# Designing a minibinder against a cyanobacterial universal stress protein

An arginine stands out on one helix of this target, where it hydrogen-bonds to the backbone near the starting binder's C-terminus. Beside it lie a largely hydrophobic strand and the target's N-terminus. The target is a universal stress protein from Cyanobacteriota, or possibly one domain of it, and the binder has 90 residues.

Target: MSFHKILVAIDLNEHSDVVFDRALHLAKTDGASMMVMNTVEMPLEDDLLPMSGAGIGADLVLSEDFQATYHKNLQTEIARVRTQLGRYAEKGREKGVSVEFDCQVGDPGRRICQLAKMWDADLVMLGRRGRRGLQEMLLGSVSNYVLHRSPCSVMVVQGVEAS

Starting binder: MDSAEELAEMFRELVASSDFPLESFEPSFYDDDDGNLRLRLTFTLELDGDRYEIIAFHYRPRDDGSISDEEARGMVEFLERAYELFRPLR

In silico complex, binder last:
Amino acid sequence: MSFHKILVAIDLNEHSDVVFDRALHLAKTDGASMMVMNTVEMPLEDDLLPMSGAGIGADLVLSEDFQATYHKNLQTEIARVRTQLGRYAEKGREKGVSVEFDCQVGDPGRRICQLAKMWDADLVMLGRRGRRGLQEMLLGSVSNYVLHRSPCSVMVVQGVEAS
Amino acid sequence: MDSAEELAEMFRELVASSDFPLESFEPSFYDDDDGNLRLRLTFTLELDGDRYEIIAFHYRPRDDGSISDEEARGMVEFLERAYELFRPLR
Repeated sequence: MSFHKILVAIDLNEHSDVVFDRALHLAKTDGASMMVMNTVEMPLEDDLLPMSGAGIGADLVLSEDFQATYHKNLQTEIARVRTQLGRYAEKGREKGVSVEFDCQVGDPGRRICQLAKMWDADLVMLGRRGRRGLQEMLLGSVSNYVLHRSPCSVMVVQGVEAS
Repeated sequence: MDSAEELAEMFRELVASSDFPLESFEPSFYDDDDGNLRLRLTFTLELDGDRYEIIAFHYRPRDDGSISDEEARGMVEFLERAYELFRPLR
């Protein structure tokens, strides 16, 4: 079997290079296109509106100062993420692979599955760091969500600490 | 034996007939949120002291739960490719 469209979801942490390089190797072998993504986990403004109606947070969220700071912080983070994803995409293009990138905002599991469907991915690769406080669980909540909802095959790349 | 158990046995037989080292992996089945039966392949590799993986193969069995021989071979190939992918890169 060969893959044609590989979606790579990375956390932009110390393991991101390993995950990306392994995906790039697979894409080169199969002649696949790549999409590299990250999801900014800041709440969307619309997601904050129900909270604003529920208590002390209402006055804070509706203030003009909060709105301005929130939007500035979100745009700053999106720009930072897009710069990092752009570096990965350039790295892949230098190796002769077609690489696109996308920065999403919201819940990572949902965004990964949504983009995989819309981009018609036939493989999703997830890069996750192992969870320290939940040693009986090998999967994080994002990985588990994707394994249950992905429209295609999934490969989770996770560092597991040796005992 | 139900369809999930038949698939697991068929998959084990296919992998046992290959050169793939099987002692480091465990197949399992789960239902996704839409009620489709899916195969999860889990294996562990050590690379420079780090352990890697969990693999799920996105499989959509037919309504009767059967898997063709071609689909089963594809699952074995996916496992072999995942194993080779996590060997040391040069």

Every structure here is a computer model, and every effect on binding is predicted from those models, not measured. Each mutant is made from the working design, the best so far, and compared with it. Swaps are always in the binder.

## Aspartate in place of Ser17

Ser17, in the binder's first helix, has no steady contact with the target. Predicted affinity is about the same with aspartate, which also stays clear of the interface. The swap is not kept.

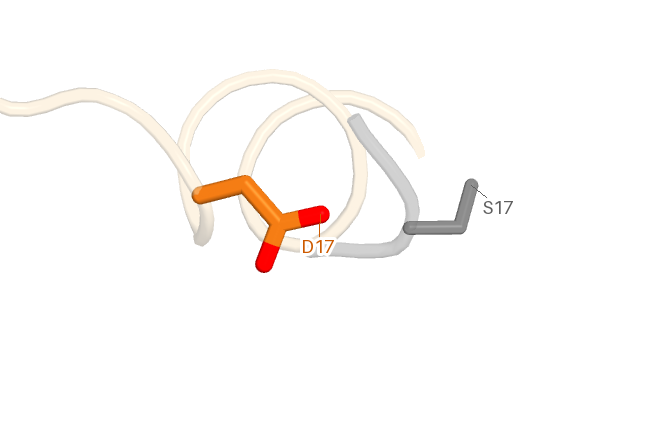
Aspartate in place of Ser17, with the old side chain gray and the new one orange; target residues, blue in these close-ups, are too distant to appear. Here and below, any dashes link polar atoms that lie close in one sampled model; the text follows the consensus of the predictions, so the two can differ.

## Valine in place of Tyr30, glutamine in place of His58

Tyr30, on the first strand, lies against the target's Leu147 and His148 and hydrogen-bonds to the Leu147 backbone. His58, on the third strand, grazes target Ser153. Predicted binding is weaker, and the pair is dropped. The short valine loses the tyrosine's contacts, while glutamine still grazes Ser153. Either swap could be responsible.

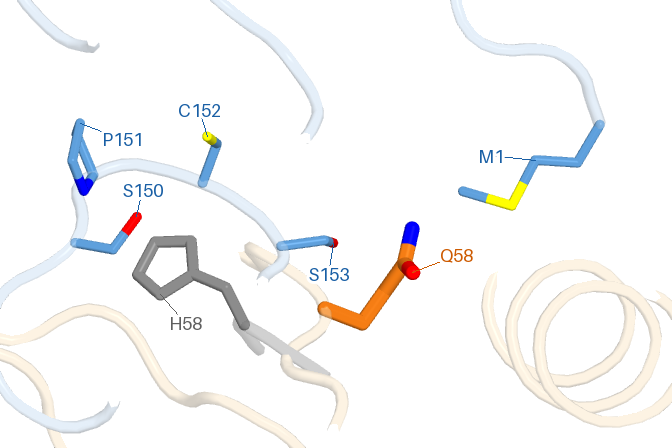
Glutamine in place of His58, near target Met1 and Ser150 to Ser153.

## Leucine in place of Arg87

Arg87, in the binder's tail, hydrogen-bonds through its backbone to the target's Arg22. Predicted affinity holds steady, and the swap is not adopted. Leucine makes the same bond, which probably explains why the side chain matters little.

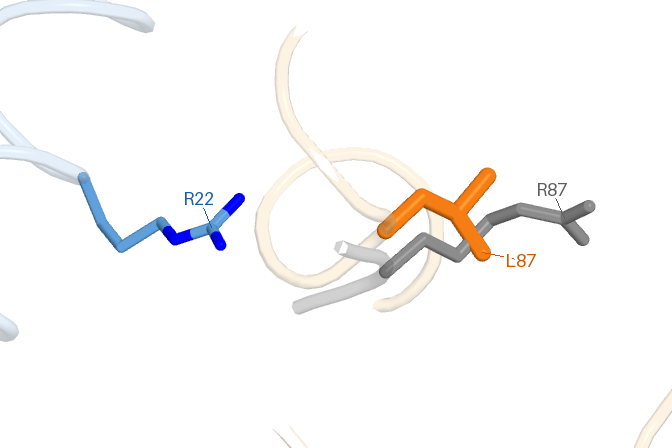
Leucine in place of Arg87, beside target Arg22.

## Tryptophan in place of Leu85

Leu85, on the second helix, nestles among the target's Arg22, Leu26, Met125 and Met155, with a backbone hydrogen bond to Arg22. Predicted affinity falls, so leucine stays. The mutant cannot be placed reliably on the target; the indole may be too bulky for this spot.

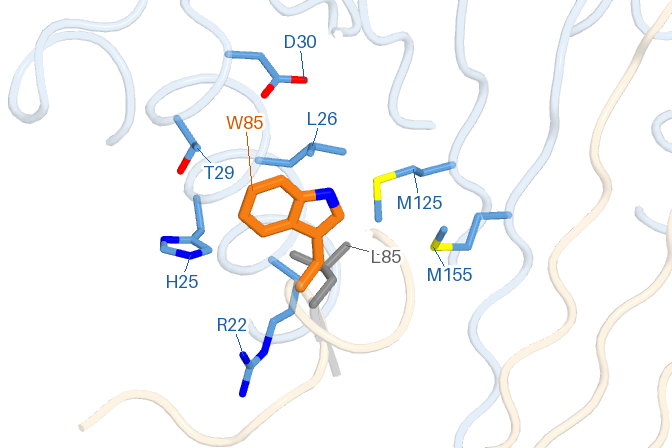
Tryptophan in place of Leu85, with target Arg22, Leu26, Met125 and Met155.

## Alanine in place of Arg40, phenylalanine in place of Ile54

Arg40, on the second strand, makes no lasting contact, and Ile54, on the third, skims target Val156. The pair weakens predicted binding and is discarded. Ala40 touches nothing, and Phe54 only brushes the target's Met155, Val156 and Gln158. Binder Tyr52, Phe78 and Ala82 lose packing against that same target strand, suggesting a poorer fit.

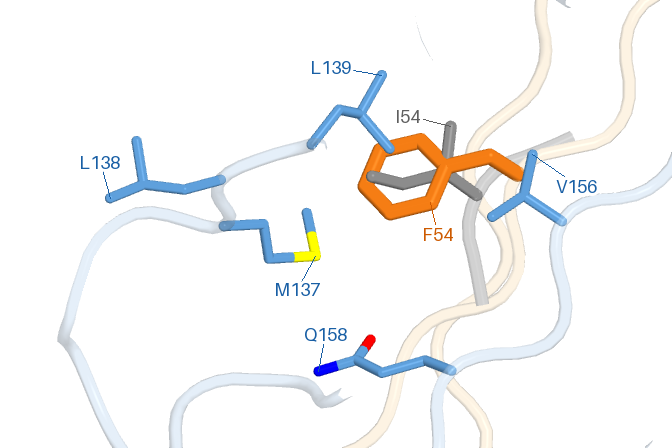
Phenylalanine in place of Ile54, near target Met137, Val156 and Gln158.

## Asparagine in place of Phe78, glutamine in place of Leu85

Phe78, on the second helix, covers the target's Met1, Phe3, Ser153 and Met155, while Leu85 sits by its Arg22, Leu26, Met125 and Met155. Predicted affinity falls, and neither swap is retained. The binder shifts, with Asn78 touching only Met1 and Gln85 only Leu26. Losing so much hydrophobic packing at once is a plausible cause.

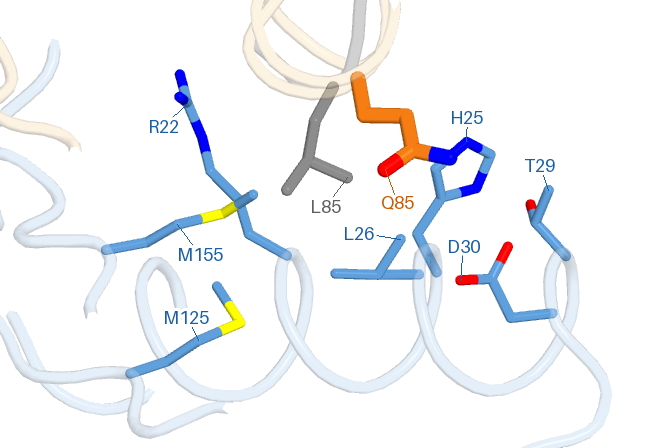
Glutamine in place of Leu85, with target Arg22, Leu26, Thr29 and Met155.

## Lysine in place of Phe57

Phe57, on the third strand, makes only glancing contact with target Ser153. Predicted binding is far weaker, and phenylalanine remains. No dependable pose emerges. That slight contact cannot explain the loss, though the ring may support the binder's fold or need nonpolar surroundings.

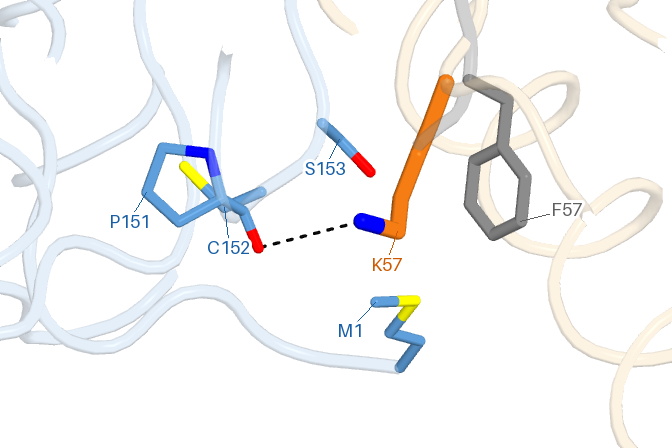
Lysine in place of Phe57, near target Met1 and Pro151 to Ser153.

## Arginine in place of Ile55, isoleucine in place of Leu89

Ile55, on the third strand, brushes the target's Val154 and Met155; Leu89, in the tail, rests on its Arg22 and His25. The mutant is set aside because predicted affinity falls. Its pose is uncertain. A charge facing the hydrophobic strand could be costly, but neither swap is tested alone.

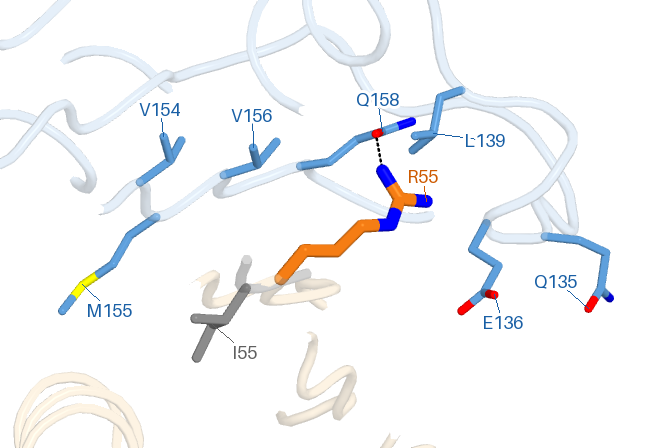
Arginine in place of Ile55, near target Val154, Met155 and Val156.

## Methionine in place of Ile54, histidine in place of Arg81

Ile54 lightly touches target Val156. Arg81, on the second helix, forms a salt bridge with the target's Asp30 and a hydrogen bond to its Met1 backbone. Predicted binding is weaker, so both swaps go. The pose is unreliable. Histidine, shorter and mostly neutral, would struggle to keep the bridge, although methionine may also contribute.

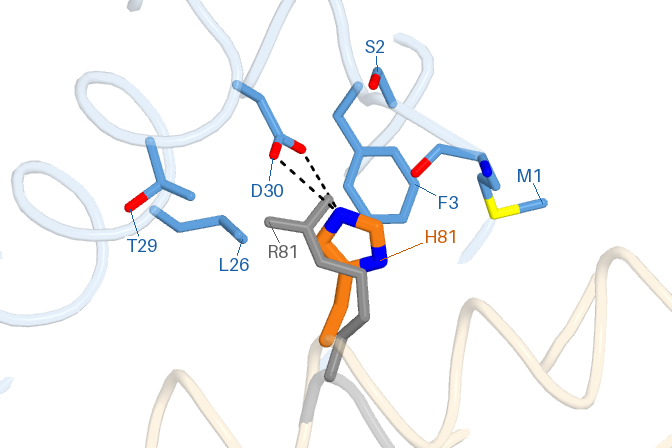
Histidine in place of Arg81, with target Met1, Thr29 and Asp30.

## Glutamine in place of Asp33

Asp33, in a loop, touches the target's His148 and forms a salt bridge with its Arg149. Predicted affinity is essentially unchanged, and aspartate stays. Glutamine makes no steady contact, and binder Tyr30 also leaves the target, so this patch appears to contribute little here.

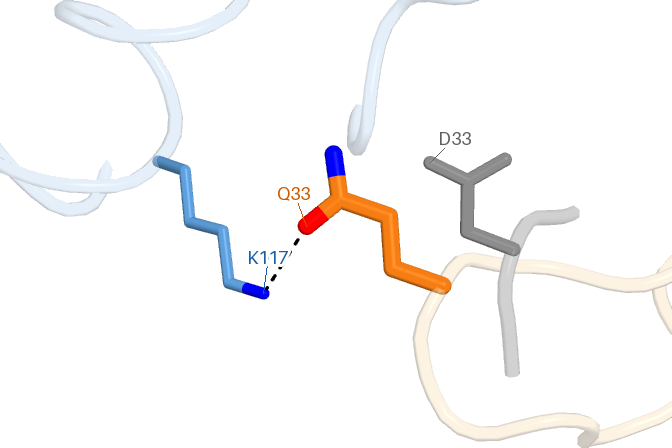
Glutamine in place of Asp33, near target Lys117, with the old binder overlaid on the new pose.

## Lysine in place of Tyr52

Tyr52, on the third strand, leans on target Val157. Predicted affinity rises sharply, and this mutant becomes the working design.

The binder shifts. The Lys52 backbone pairs with the target's Val160, and binder Glu53 now meets Val157 and forms a salt bridge with target Arg22. Binder Tyr30 loses its contacts. The gain probably comes from realignment: the third strand now pairs backbone to backbone along the target's strand, extending its sheet.

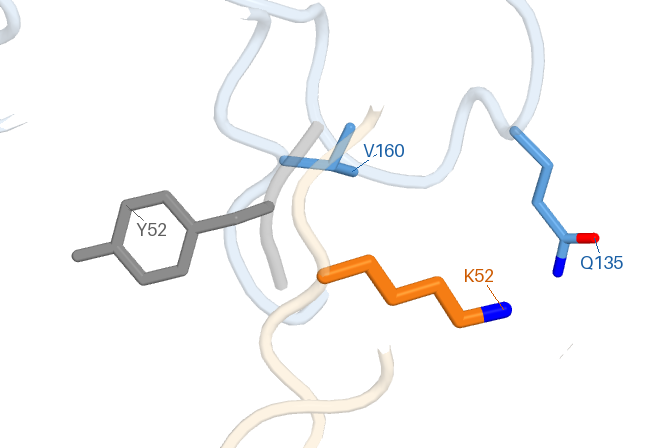
Lysine in place of Tyr52, with target Gln135 and Val160 and the old binder overlaid on the new pose.

## Valine in place of Ala56

Ala56 now shares backbone hydrogen bonding with target Val156. Predicted binding is much weaker, and alanine is kept. Valine preserves the pairing and reaches target Met137, but binder Ile55, Phe57 and Arg60 lose contacts. The branched side chain may keep the strand from seating closely.

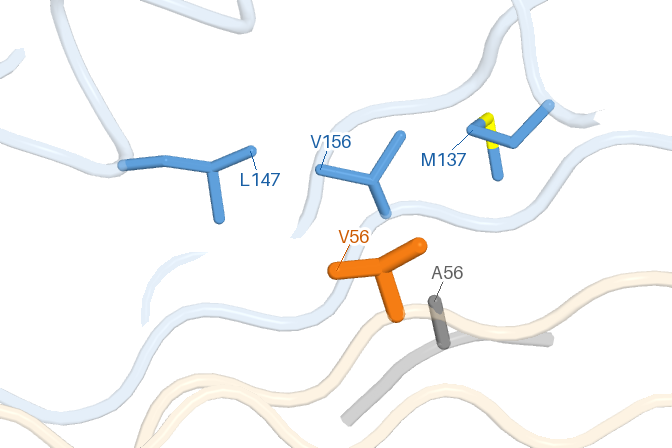
Valine in place of Ala56, among target Met137, Leu147 and Val156.

## Asparagine in place of Glu53, glutamine in place of His58

Glu53 bridges to target Arg22 and touches Val157. His58 now lies against the target's Leu147 and Val154, pairing with the Val154 backbone. Predicted affinity falls steeply, and the pair is rejected. The binder moves: neutral Asn53 loses the bridge, Gln58 slides to target Cys152 and Ser153, and Lys52 lets go of Val160. The strand alignment seems to have slipped.

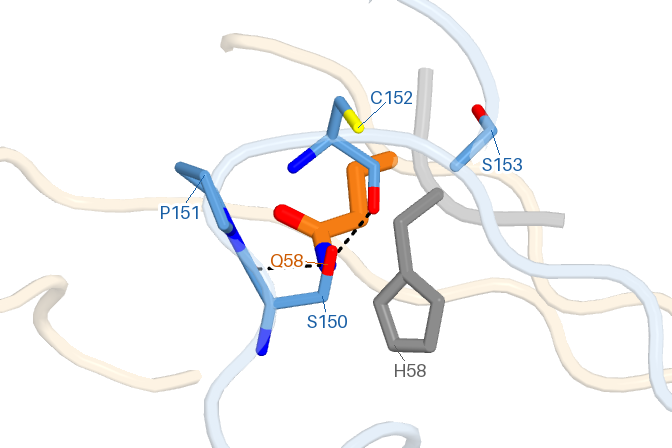
Glutamine in place of His58, near target Ser150 to Ser153, with the old binder overlaid on the new pose.

## Tryptophan in place of Leu89

Leu89 here contacts the target's Asp21, Arg22 and His25. With tryptophan, predicted binding is weaker, so leucine remains. The ring touches only His25, perhaps because it is too rigid to follow the helix surface.

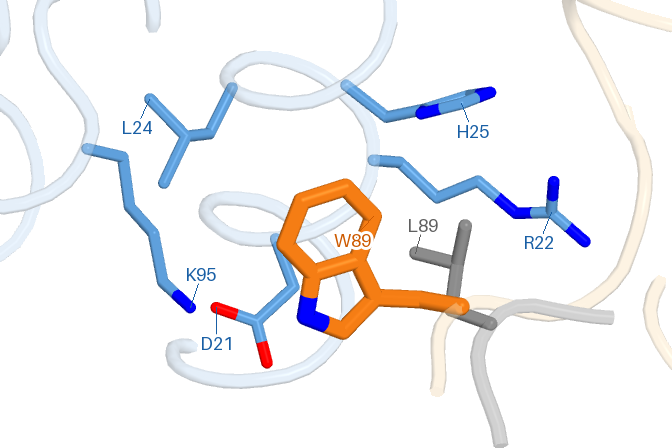
Tryptophan in place of Leu89, near target Asp21, Arg22 and His25.

## Arginine in place of Asp31, glutamine in place of His58

Asp31, on the first strand, has no steady partner; His58 sits against target Leu147 and Val154. A large fall in predicted affinity rules the pair out. Arg31 touches nothing. Gln58 keeps the backbone pairing but stops packing on Val154, and binder Ile55 and Phe57 lose contacts. Every mutant carrying Gln58 has lost ground, which casts suspicion on it, though it never appears alone.

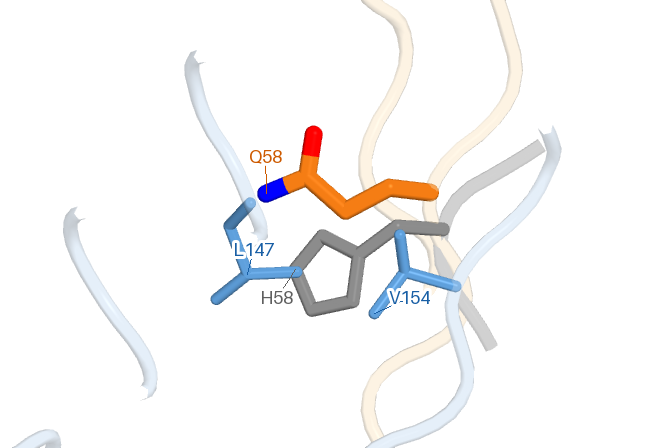
Glutamine in place of His58, beside target Leu147 and Val154.

## Glutamate in place of Asp33, tyrosine in place of Phe57

Asp33 now just grazes target His148, whereas Phe57 is surrounded by the target's Met1, Phe3, Leu123, Ser153 and Met155. Predicted binding is far weaker, and both swaps are dropped. Glu33 gains a salt bridge to target Arg149, but Tyr57 only skims Met1 and Ser153. Its hydroxyl probably suits this nonpolar pocket poorly.

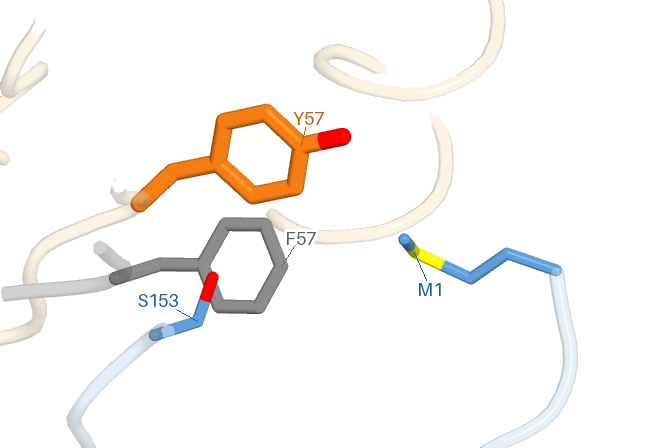
Tyrosine in place of Phe57, near target Met1 and Ser153, with the old binder overlaid on the new pose.

## Leucine in place of Arg60, glutamine in place of Leu85

Arg60, in a loop, touches the target's Ser150 and Cys152 and hydrogen-bonds with Ser150 and Ser153. Leu85 now rests on target Leu26 and Thr29, its backbone bonded to Arg22. Predicted affinity rises, and both swaps enter the working design.

Leu60 only brushes target Ser150 and Pro151, Gln85 hydrogen-bonds to Thr29, and binder Tyr30 returns to Leu147 and His148. Gln85 featured in a weaker mutant earlier, so the new pose or the retained Phe78 may matter. Neither swap can be credited alone.

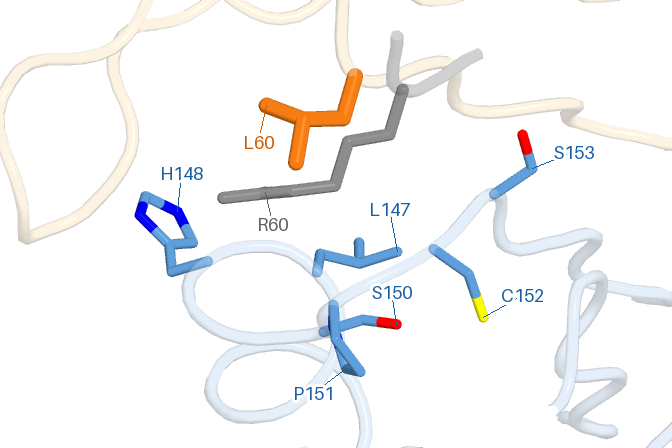
Leucine in place of Arg60, near target Leu147, His148 and Ser150 to Ser153.

## Arginine in place of Asn36, tryptophan in place of Leu89

Neither Asn36, on the second strand, nor Leu89 has a steady target contact at this stage. Predicted affinity falls a long way, and the pair is discarded. The new side chains make no contact either, yet the binder shifts, Lys52 pairs with target Gln158, and Tyr30 detaches. The contacts do not explain why it moves.

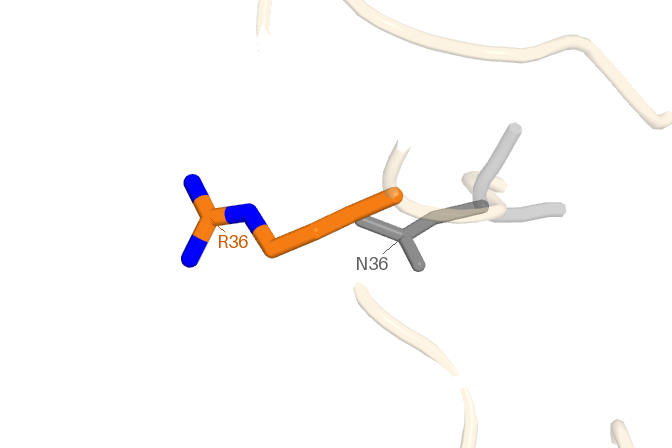
Arginine in place of Asn36, with the old binder overlaid on the new pose and no target residue in range.

## What the target wants

The best design carries lysine in place of Tyr52, leucine in place of Arg60 and glutamine in place of Leu85. Its predicted binding is far stronger than the starting binder's, and its interface is modelled with confidence.

Final binder: MDSAEELAEMFRELVASSDFPLESFEPSFYDDDDGNLRLRLTFTLELDGDRKEIIAFHYLPRDDGSISDEEARGMVEFLERAYEQFRPLR

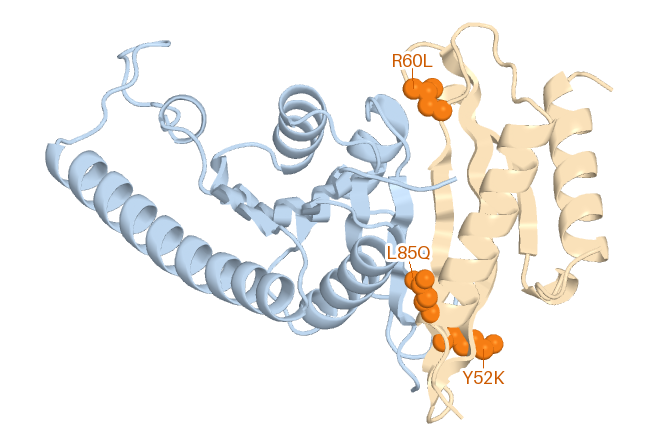
The final complex, with the target pale blue, the binder pale orange and the changed side chains as orange spheres.

The predictions favor a binder strand, positions 52 to 58, that pairs with the target's backbone from Val154 to Val160. Along it they favor lysine over tyrosine at 52, an acid at 53 facing target Arg22, a small residue at 56 and phenylalanine at 57. Isoleucines at 54 and 55 and histidine at 58 also look worth keeping, though they were changed only in paired swaps.

On the binder's second helix, the favored model has Phe78 and Phe86 covering the target's Leu26 and Met155, Arg81 bridging to its Asp30, and Gln85 bonding to its Thr29. Contacts with target His148 and Arg149 seem secondary, since gaining them does not rescue a disturbed strand.

The predictions argue against tryptophan at 85 or 89, valine at 56, polar or charged groups at 57, and swaps that pull the paired strand out of alignment.